Target, a mobile element protein from Leuconostoc: MSKYSNEFKLMVVKEWLSGQNSLPELVKKYAINNDHAIREWRDEYLVTDSIGSKNHKSYSPEFKMTVLNYLETHSHSEAARHFAVFPSTTIGNWLRSYRIFGYQVGTAMG

Starting design, an 80-residue minibinder: SMEFTKAFIALLKTEIADKEDLMKKLLILLDAYDDYDEDEVQEMWAIVDENDDVDIIRKELQKLAKEYYKMYKKIAKANQ

In silico complex, binder last:
């Protein structure tokens, strides 16, 4: 369960996409810490037609490495959108795990 | 989830040798749970990344985890 419900995130994103409010107005209206969060919620919605539909997924070590290799030439946000991995902090966790453990021998990743 | 946050609090009470040891333990914890709050995890890594002193990191992470635990308790009460 997150700080913001999936319903709340979706409401904010739809309000933004409808043009009712600008991103700064939404940040102020809903007291969200910064607009980066709303942009990430938008990315998930536009890529998957939902927010929070990914639940309890286990990713193969091979898939995780594919995503991390993509980061050599792309941002975390680009990778999240390309591979439909949300939230992008998931990719960050994989990168930190790889850097600290080297290659996780498949068990630490899932 | 409240289960993740309780495990996070428990982890912070264990023997932690240094920052790298803490980071390894946090990553193992994150791998064991699939229902953690991404905002909590983002704030967690921000604290880790801003400090080199594991004792400072531990104290700040304890504050973070307690705030999330209070939030989950309120949510659990509301759903009774």
């Amino acid at each position: 369960m997150s700080k913001y419900s999936n319903e709340f995130k979706l409401m904010v994103v739809k309000e933004w996409l409808s043009g009712q409010n600008s991103l700064p107005e939404l940040v102020k209206k809903y007291a969200i810490n910064n607009d980066h969060a709303i942009r990430e919620w938008r990315d998930e919605y536009l890529v998957t037609d939902s927010i929070g539909s990914k639940n309890h997924k286990s990713y193969s070590p091979e898939f995780k490495m594919t995503v991390l290799n993509y980061l050599e030439t792309h941002s975390h946000s680009e990778a999240a959108r390309h591979f439909a991995v949300f939230p992008s902090t998931t990719i960050g966790n994989w990168l930190r795990s790889y850097r600290i453990f080297g290659y996780q021998v498949g068990t630490a990743m899932g | 989830s409240m289960e993740f946050t309780k495990a996070f609090i428990a982890l912070l009470k264990t023997e932690i040798a240094d920052k790298e040891d803490l980071m390894k333990k946090l990553l193992i914890l994150l791998d064991a749970y699939d229902d953690y709050d991404e905002d909590e995890v983002q704030e967690m890594w921000a604290i880790v990344d801003e400090n080199d002193d594991v004792d400072i990191i531990r104290k700040e992470l304890q504050k973070l985890a307690k705030e999330y635990y209070k939030m989950y308790k309120k949510i659990a009460k509301a759903n009774q």

The binder's second helix lies against a hydrophobic patch at target I100 and F101. Its third helix meets target P87, T89, N93 and R96, while the loop between these helices joins the fourth helix in touching the target's N-terminus, M1 to K3. All structures and changes in binding described here are computed predictions, not experimental observations.

## E38A and Q42R

On the third helix, binder E38 rests against target P87, and binder Q42 against target T89. What happens with E38A and Q42R?

The design scores above the start, and both mutations are kept. A38 still touches target P87, while R42 meets target H36 and forms a salt bridge with target E40. That charge pair probably helps, though neither mutation is tested alone.

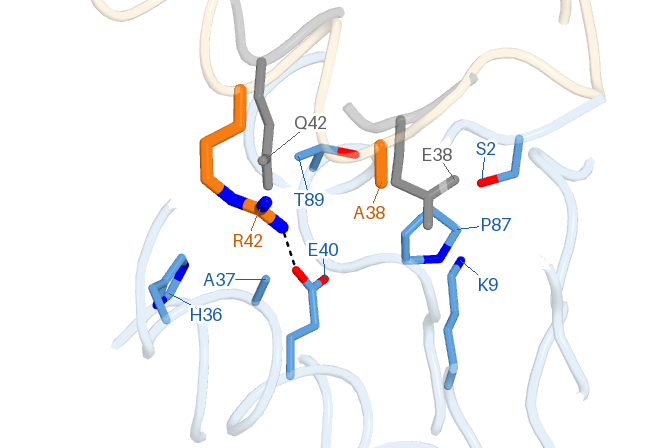
E38A and Q42R near target H36, E40, P87 and T89, with old side chains gray, new ones orange and target residues blue. Dashes in these pictures mark polar contacts in a single prediction; some don't hold up in repeat predictions, and the text doesn't count them.

## L27F and L30T

On the second helix, L27 nestles among target R96, S97, I100 and F101, and L30 grazes target N55 and N93. Do L27F and L30T suit this surface?

The result falls far below the best design so far, and the binder cannot be placed reliably. Phenylalanine may be too bulky, or threonine may weaken the helix.

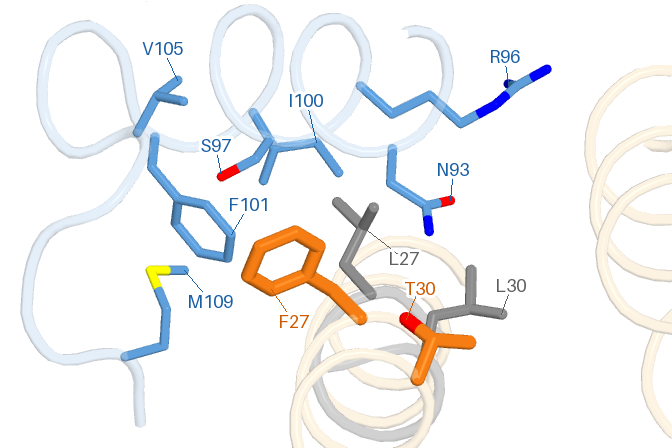
L27F and L30T beside target N93, R96, I100 and F101.

## D49Q and Y68D

Binder D49 forms a salt bridge with target R96, and Y68, on the fourth helix, brushes target K3 and N33. How do D49Q and Y68D fare?

They score below the best design so far. Q49 hardly reaches target R96, and D68 finds no lasting partner. The lost salt bridge is a likely cost.

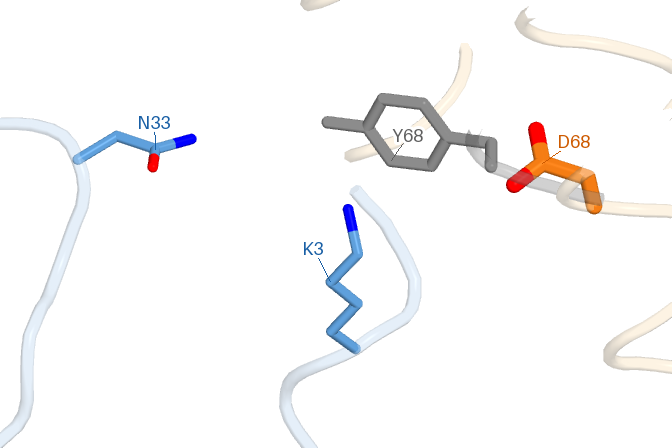
Y68D with target K3 and N33.

## K24A, L27F and D37N

Binder K24 and L27 cover target I100 and F101, while loop residue D37 touches target S2 and hydrogen-bonds to the target K3 backbone. What follows from K24A, L27F and D37N?

This design scores far below the best so far, with no dependable binding arrangement. L27F is again a suspect, though its companions also alter interface residues.

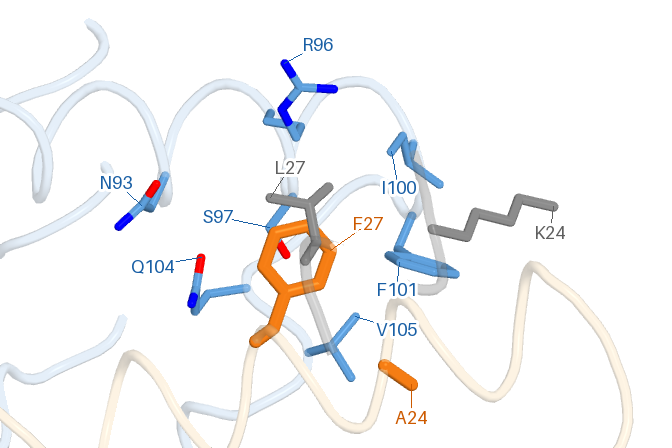
L27F and K24A near target R96, I100 and F101.

## L27N, A32S and M71K

L27 sits on the hydrophobic patch, A32 skims target K57, and M71 leans on target K3. Can these positions take the polar mutations L27N, A32S and M71K?

The combination lands far below the best design so far, its placement uncertain. Asparagine is probably too polar for the patch, and K71 may repel target K3.

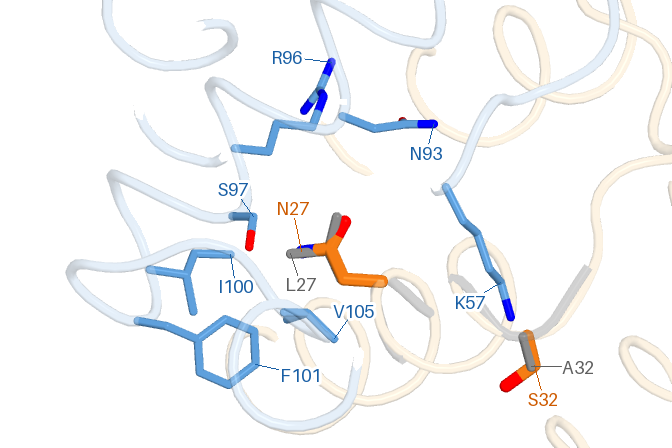
L27N and A32S, laid onto the earlier design's pose, near target K57, I100 and F101.

## D31F, R42S and Y68N

Binder D31 now touches target V105, R42 pairs with target E40, and Y68 lightly meets target K3. Where do D31F, R42S and Y68N lead?

They score far below the best design so far, leaving no trustworthy contacts to read. Serine cannot supply arginine's salt bridge, which may be part of the reason.

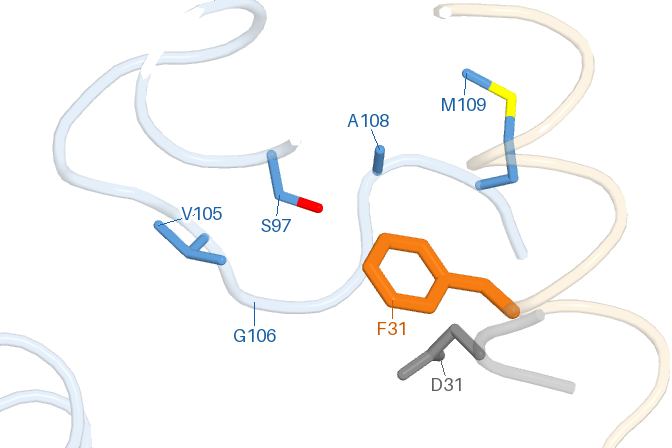
D31F near target V105, A108 and M109.

## L27G, D35E and D37E

L27 covers the patch, while in the binder's loop D35 touches target K54 and D37 meets target S2 and K3. What about L27G, D35E and D37E?

The design scores far below the best so far and has no clear docking position. Glycine removes the hydrophobic side chain and tends to loosen helices, a plausible cause.

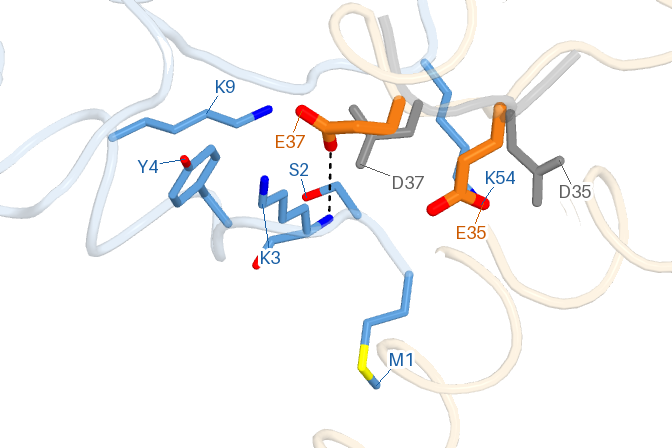
D37E and D35E near target S2, K3 and K54.

## A7G, E20L and M71V

A7, on the first helix, has no regular target contact; E20 grazes target I100, and M71 rests on target K3. How do A7G, E20L and M71V compare?

They score above the best design so far and are carried forward. L20 settles against target I100, plausibly extending the hydrophobic contact, while V71 only brushes target K3. Binder D39 gains hydrogen bonds to target S2 and W41 and a salt bridge with target K9, which may also contribute.

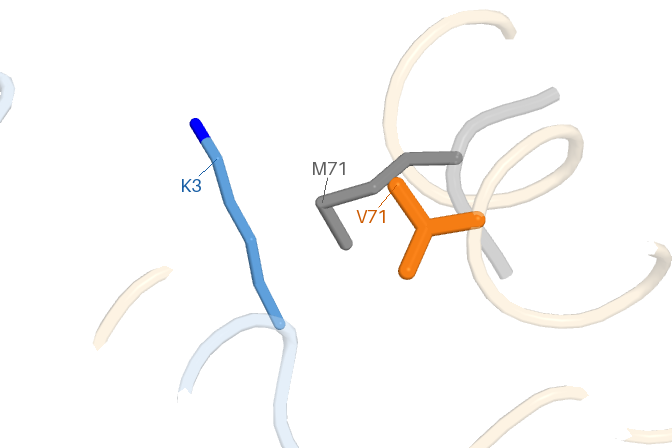
M71V beside target K3.

## L11A, D35E and E50N

Binder L11, D35 and E50 now make no steady contact with the target. Do L11A, D35E and E50N matter?

The design scores far below the best so far, with its placement unresolved. Contacts do not explain this; perhaps L11A weakens the binder's own core.

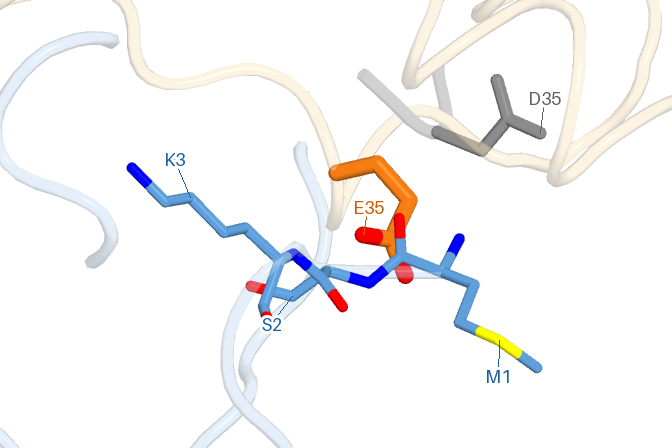
D35E, laid onto the earlier design's pose, near target M1, S2 and K3.

## K24V, D35T and I75L

Binder K24 lies across target I100 and F101, D35 has no fixed partner, and I75 touches target M1. What comes of K24V, D35T and I75L?

They score far below the best design so far, and no reliable complex emerges. Valine may lack the reach of lysine's long hydrocarbon stem.

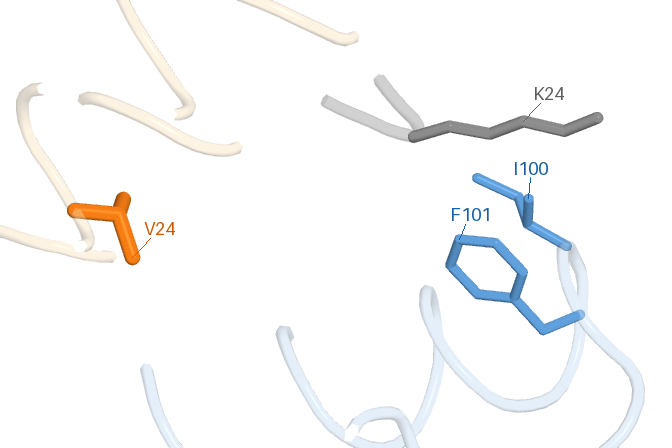
K24V, laid onto the earlier design's pose, beside target I100 and F101.

## E15D, A32S and R42E

Binder E15 is off the interface, A32 skims target K57, and R42 touches target A37 while pairing with target E40. What do E15D, A32S and R42E do?

The design scores below the best so far. E42 hydrogen-bonds to target H36 and touches target T89, but the salt bridge is gone, as is the one between binder D39 and target K9. The new contacts apparently do not compensate.

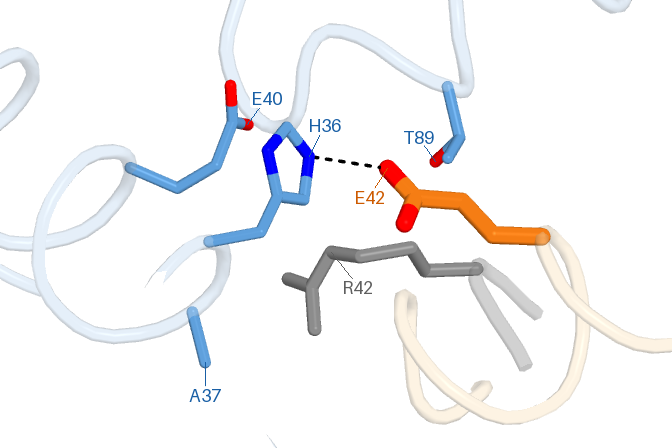
R42E among target H36, A37, E40 and T89.

## F8L, R42Q and V71M

Binder F8 has no steady target contact, R42 pairs with target E40, and V71 brushes target K3. What if F8L accompanies the reversions R42Q and V71M?

This scores far below the best design so far. The binder shifts, and although M71 regains target K3, Q42 only grazes target H36 and T89. Since reversing the charge at 42 came with a smaller drop, the lost salt bridge is probably not the whole cause.

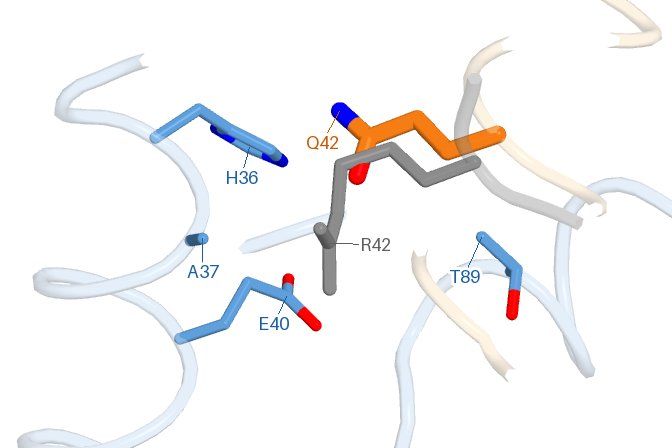
R42Q among target H36, A37, E40 and T89.

## Y36L, E67K and Y68E

Loop residue Y36 hydrogen-bonds to target N55 and N93, E67 has no target partner, and Y68 rests against target K3. How do Y36L, E67K and Y68E fare?

The design scores far above the best so far, and all three mutations stay. The binder shifts: L36 just reaches target N93, E68 forms a salt bridge with target K3, and binder M2 and E3 hydrogen-bond to the target M1 backbone. This hold on the target's N-terminus may explain the gain. Glutamate may reach where the shorter D68 did not, though the accompanying mutations differ.

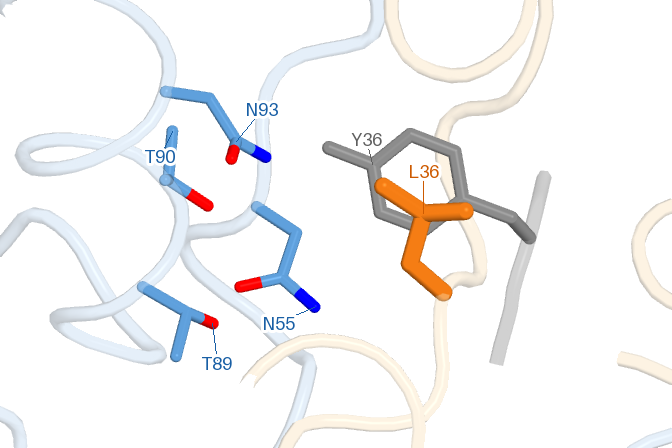
Y36L near target N55, T89 and N93.

## M2I, E3K and K66D

Binder M2 and E3 now hold target M1, while K66 makes no lasting contact. What is the effect of M2I, E3K and K66D?

They score far below the best design so far. I2 and K3 of the binder let go of target M1, and binder D37 and E68 lose their salt bridges with target K3. These contacts may depend on one another.

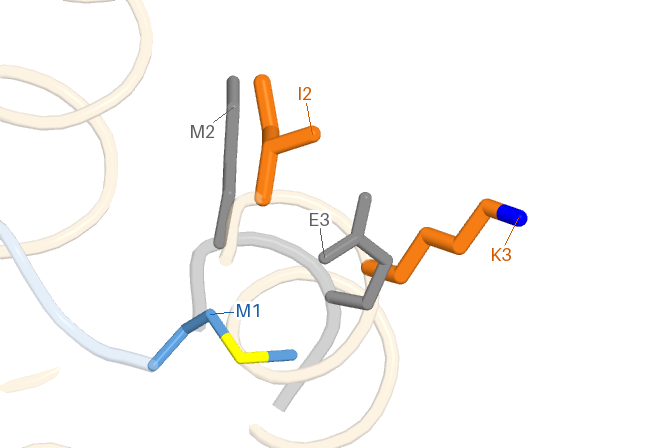
M2I and E3K beside target M1.

## S1N, K24L and L27Y

Binder S1 grazes target M1, K24 covers target I100 and F101, and L27 meets target R96 and F101. Do S1N, K24L and L27Y fit?

The result sits far below the best design so far, with no settled binding position. Like phenylalanine, tyrosine may be too large at 27.

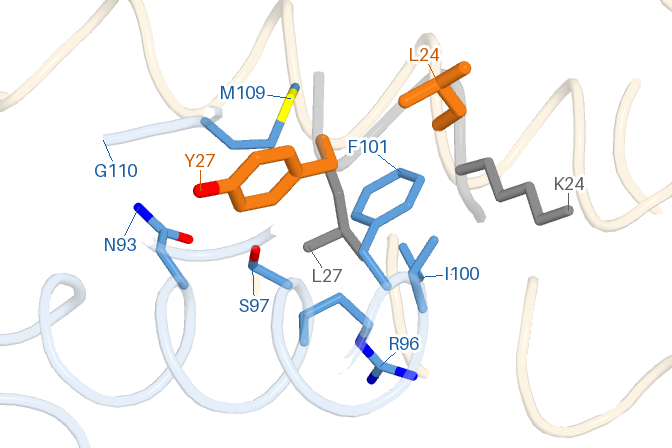
L27Y and K24L near target R96, I100 and F101.

## M2I, E3L and V71F

With binder M2 and E3 on target M1, and V71 against target K3, what do the hydrophobic mutations M2I, E3L and V71F bring?

The design scores far below the best so far. F71 still touches target K3, but I2 scarcely reaches target M1 and L3 loses it. The salt bridges to target K3 vanish again, suggesting that nonpolar contact does not replace them.

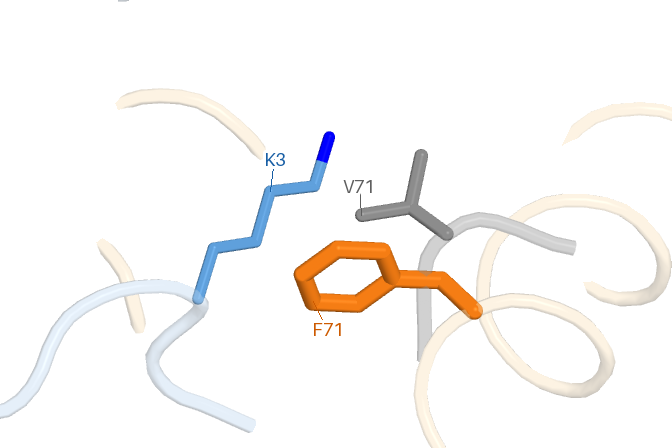
V71F beside target K3.

## L27R, D39A and A76V

Binder L27 touches target R96 and F101, D39 skims target N33, N34 and A37, and A76 meets target M1. How about L27R, D39A and A76V?

They score far below the best design so far, and the complex is too uncertain to interpret. Arginine at 27 would plausibly be repelled by target R96.

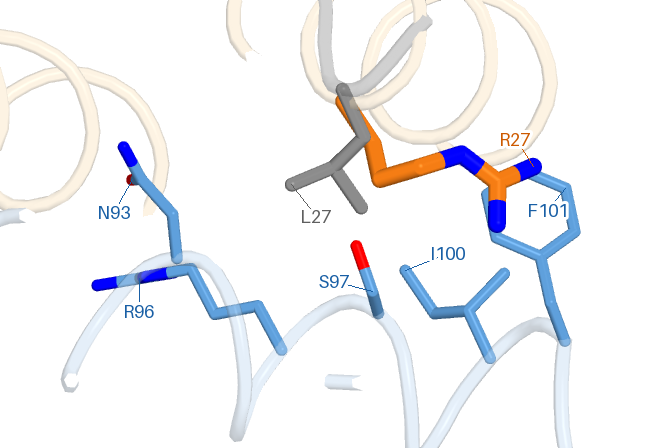
L27R, laid onto the earlier design's pose, near target R96, I100 and F101.

## S1I and M23Y

Binder S1 lightly touches target M1, and M23 lies against target I100. What happens with S1I and M23Y?

The pair scores far below the best design so far. Y23 keeps contact with target I100, but binder I1 has no steady partner, and binder M2 and E3 release target M1. That loss may be the cause, though either mutation could trigger it.

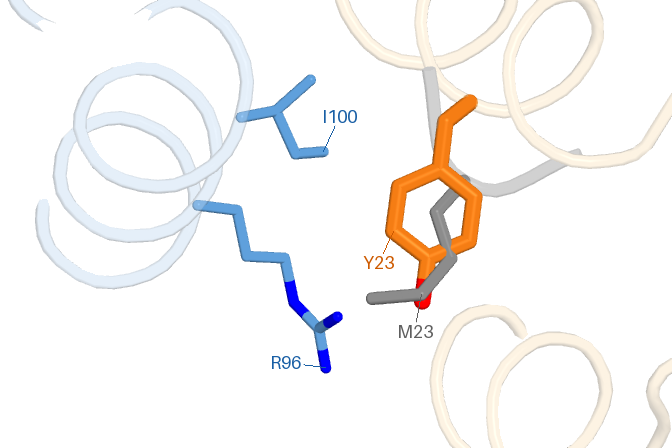
M23Y near target R96 and I100.

## What this target wants

The best design overall: SMEFTKGFIALLKTEIADKLDLMKKLLILLDAYDDLDADEVREMWAIVDENDDVDIIRKELQKLAKKEYKVYKKIAKANQ

It carries A7G, E20L, Y36L, E38A, Q42R, E67K, Y68E and M71V, and scores far above the start, with a confidently predicted interface.

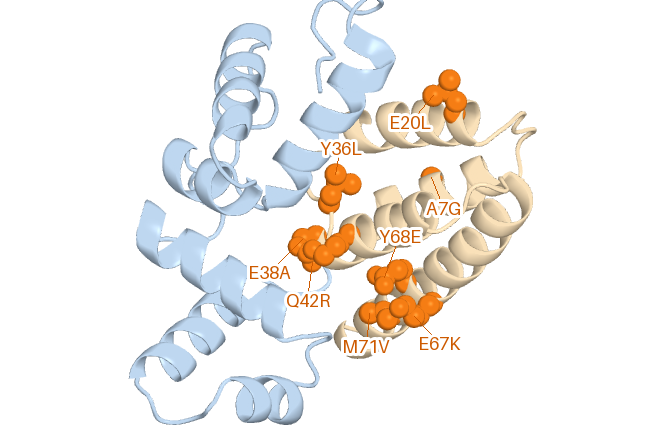
The final complex, with the target pale blue, the binder pale orange and side chains that differ from the start as orange spheres.

The predictions favor aliphatic cover over target I100 and F101, supplied by binder L20, M23, L27 and the stem of K24. On the third helix they favor complementary charges, with R42 facing target E40 and D49 facing target R96, alongside W45, which hydrogen-bonds to target N93. At the target's N-terminus they favor acidic D37 and E68 around target K3, hydrogen bonds from binder M2 and E3 to target M1, and hydrophobic support from binder V71, Y72, I75 and A76.

They disfavor aromatic, polar, charged or glycine replacements at binder position 27, shorter side chains at 24, loss of the salt bridges, and changes that release target M1. Shrinking binder F8 or L11 also looks risky. Because mutations always come in groups here, each single-position preference remains an inference.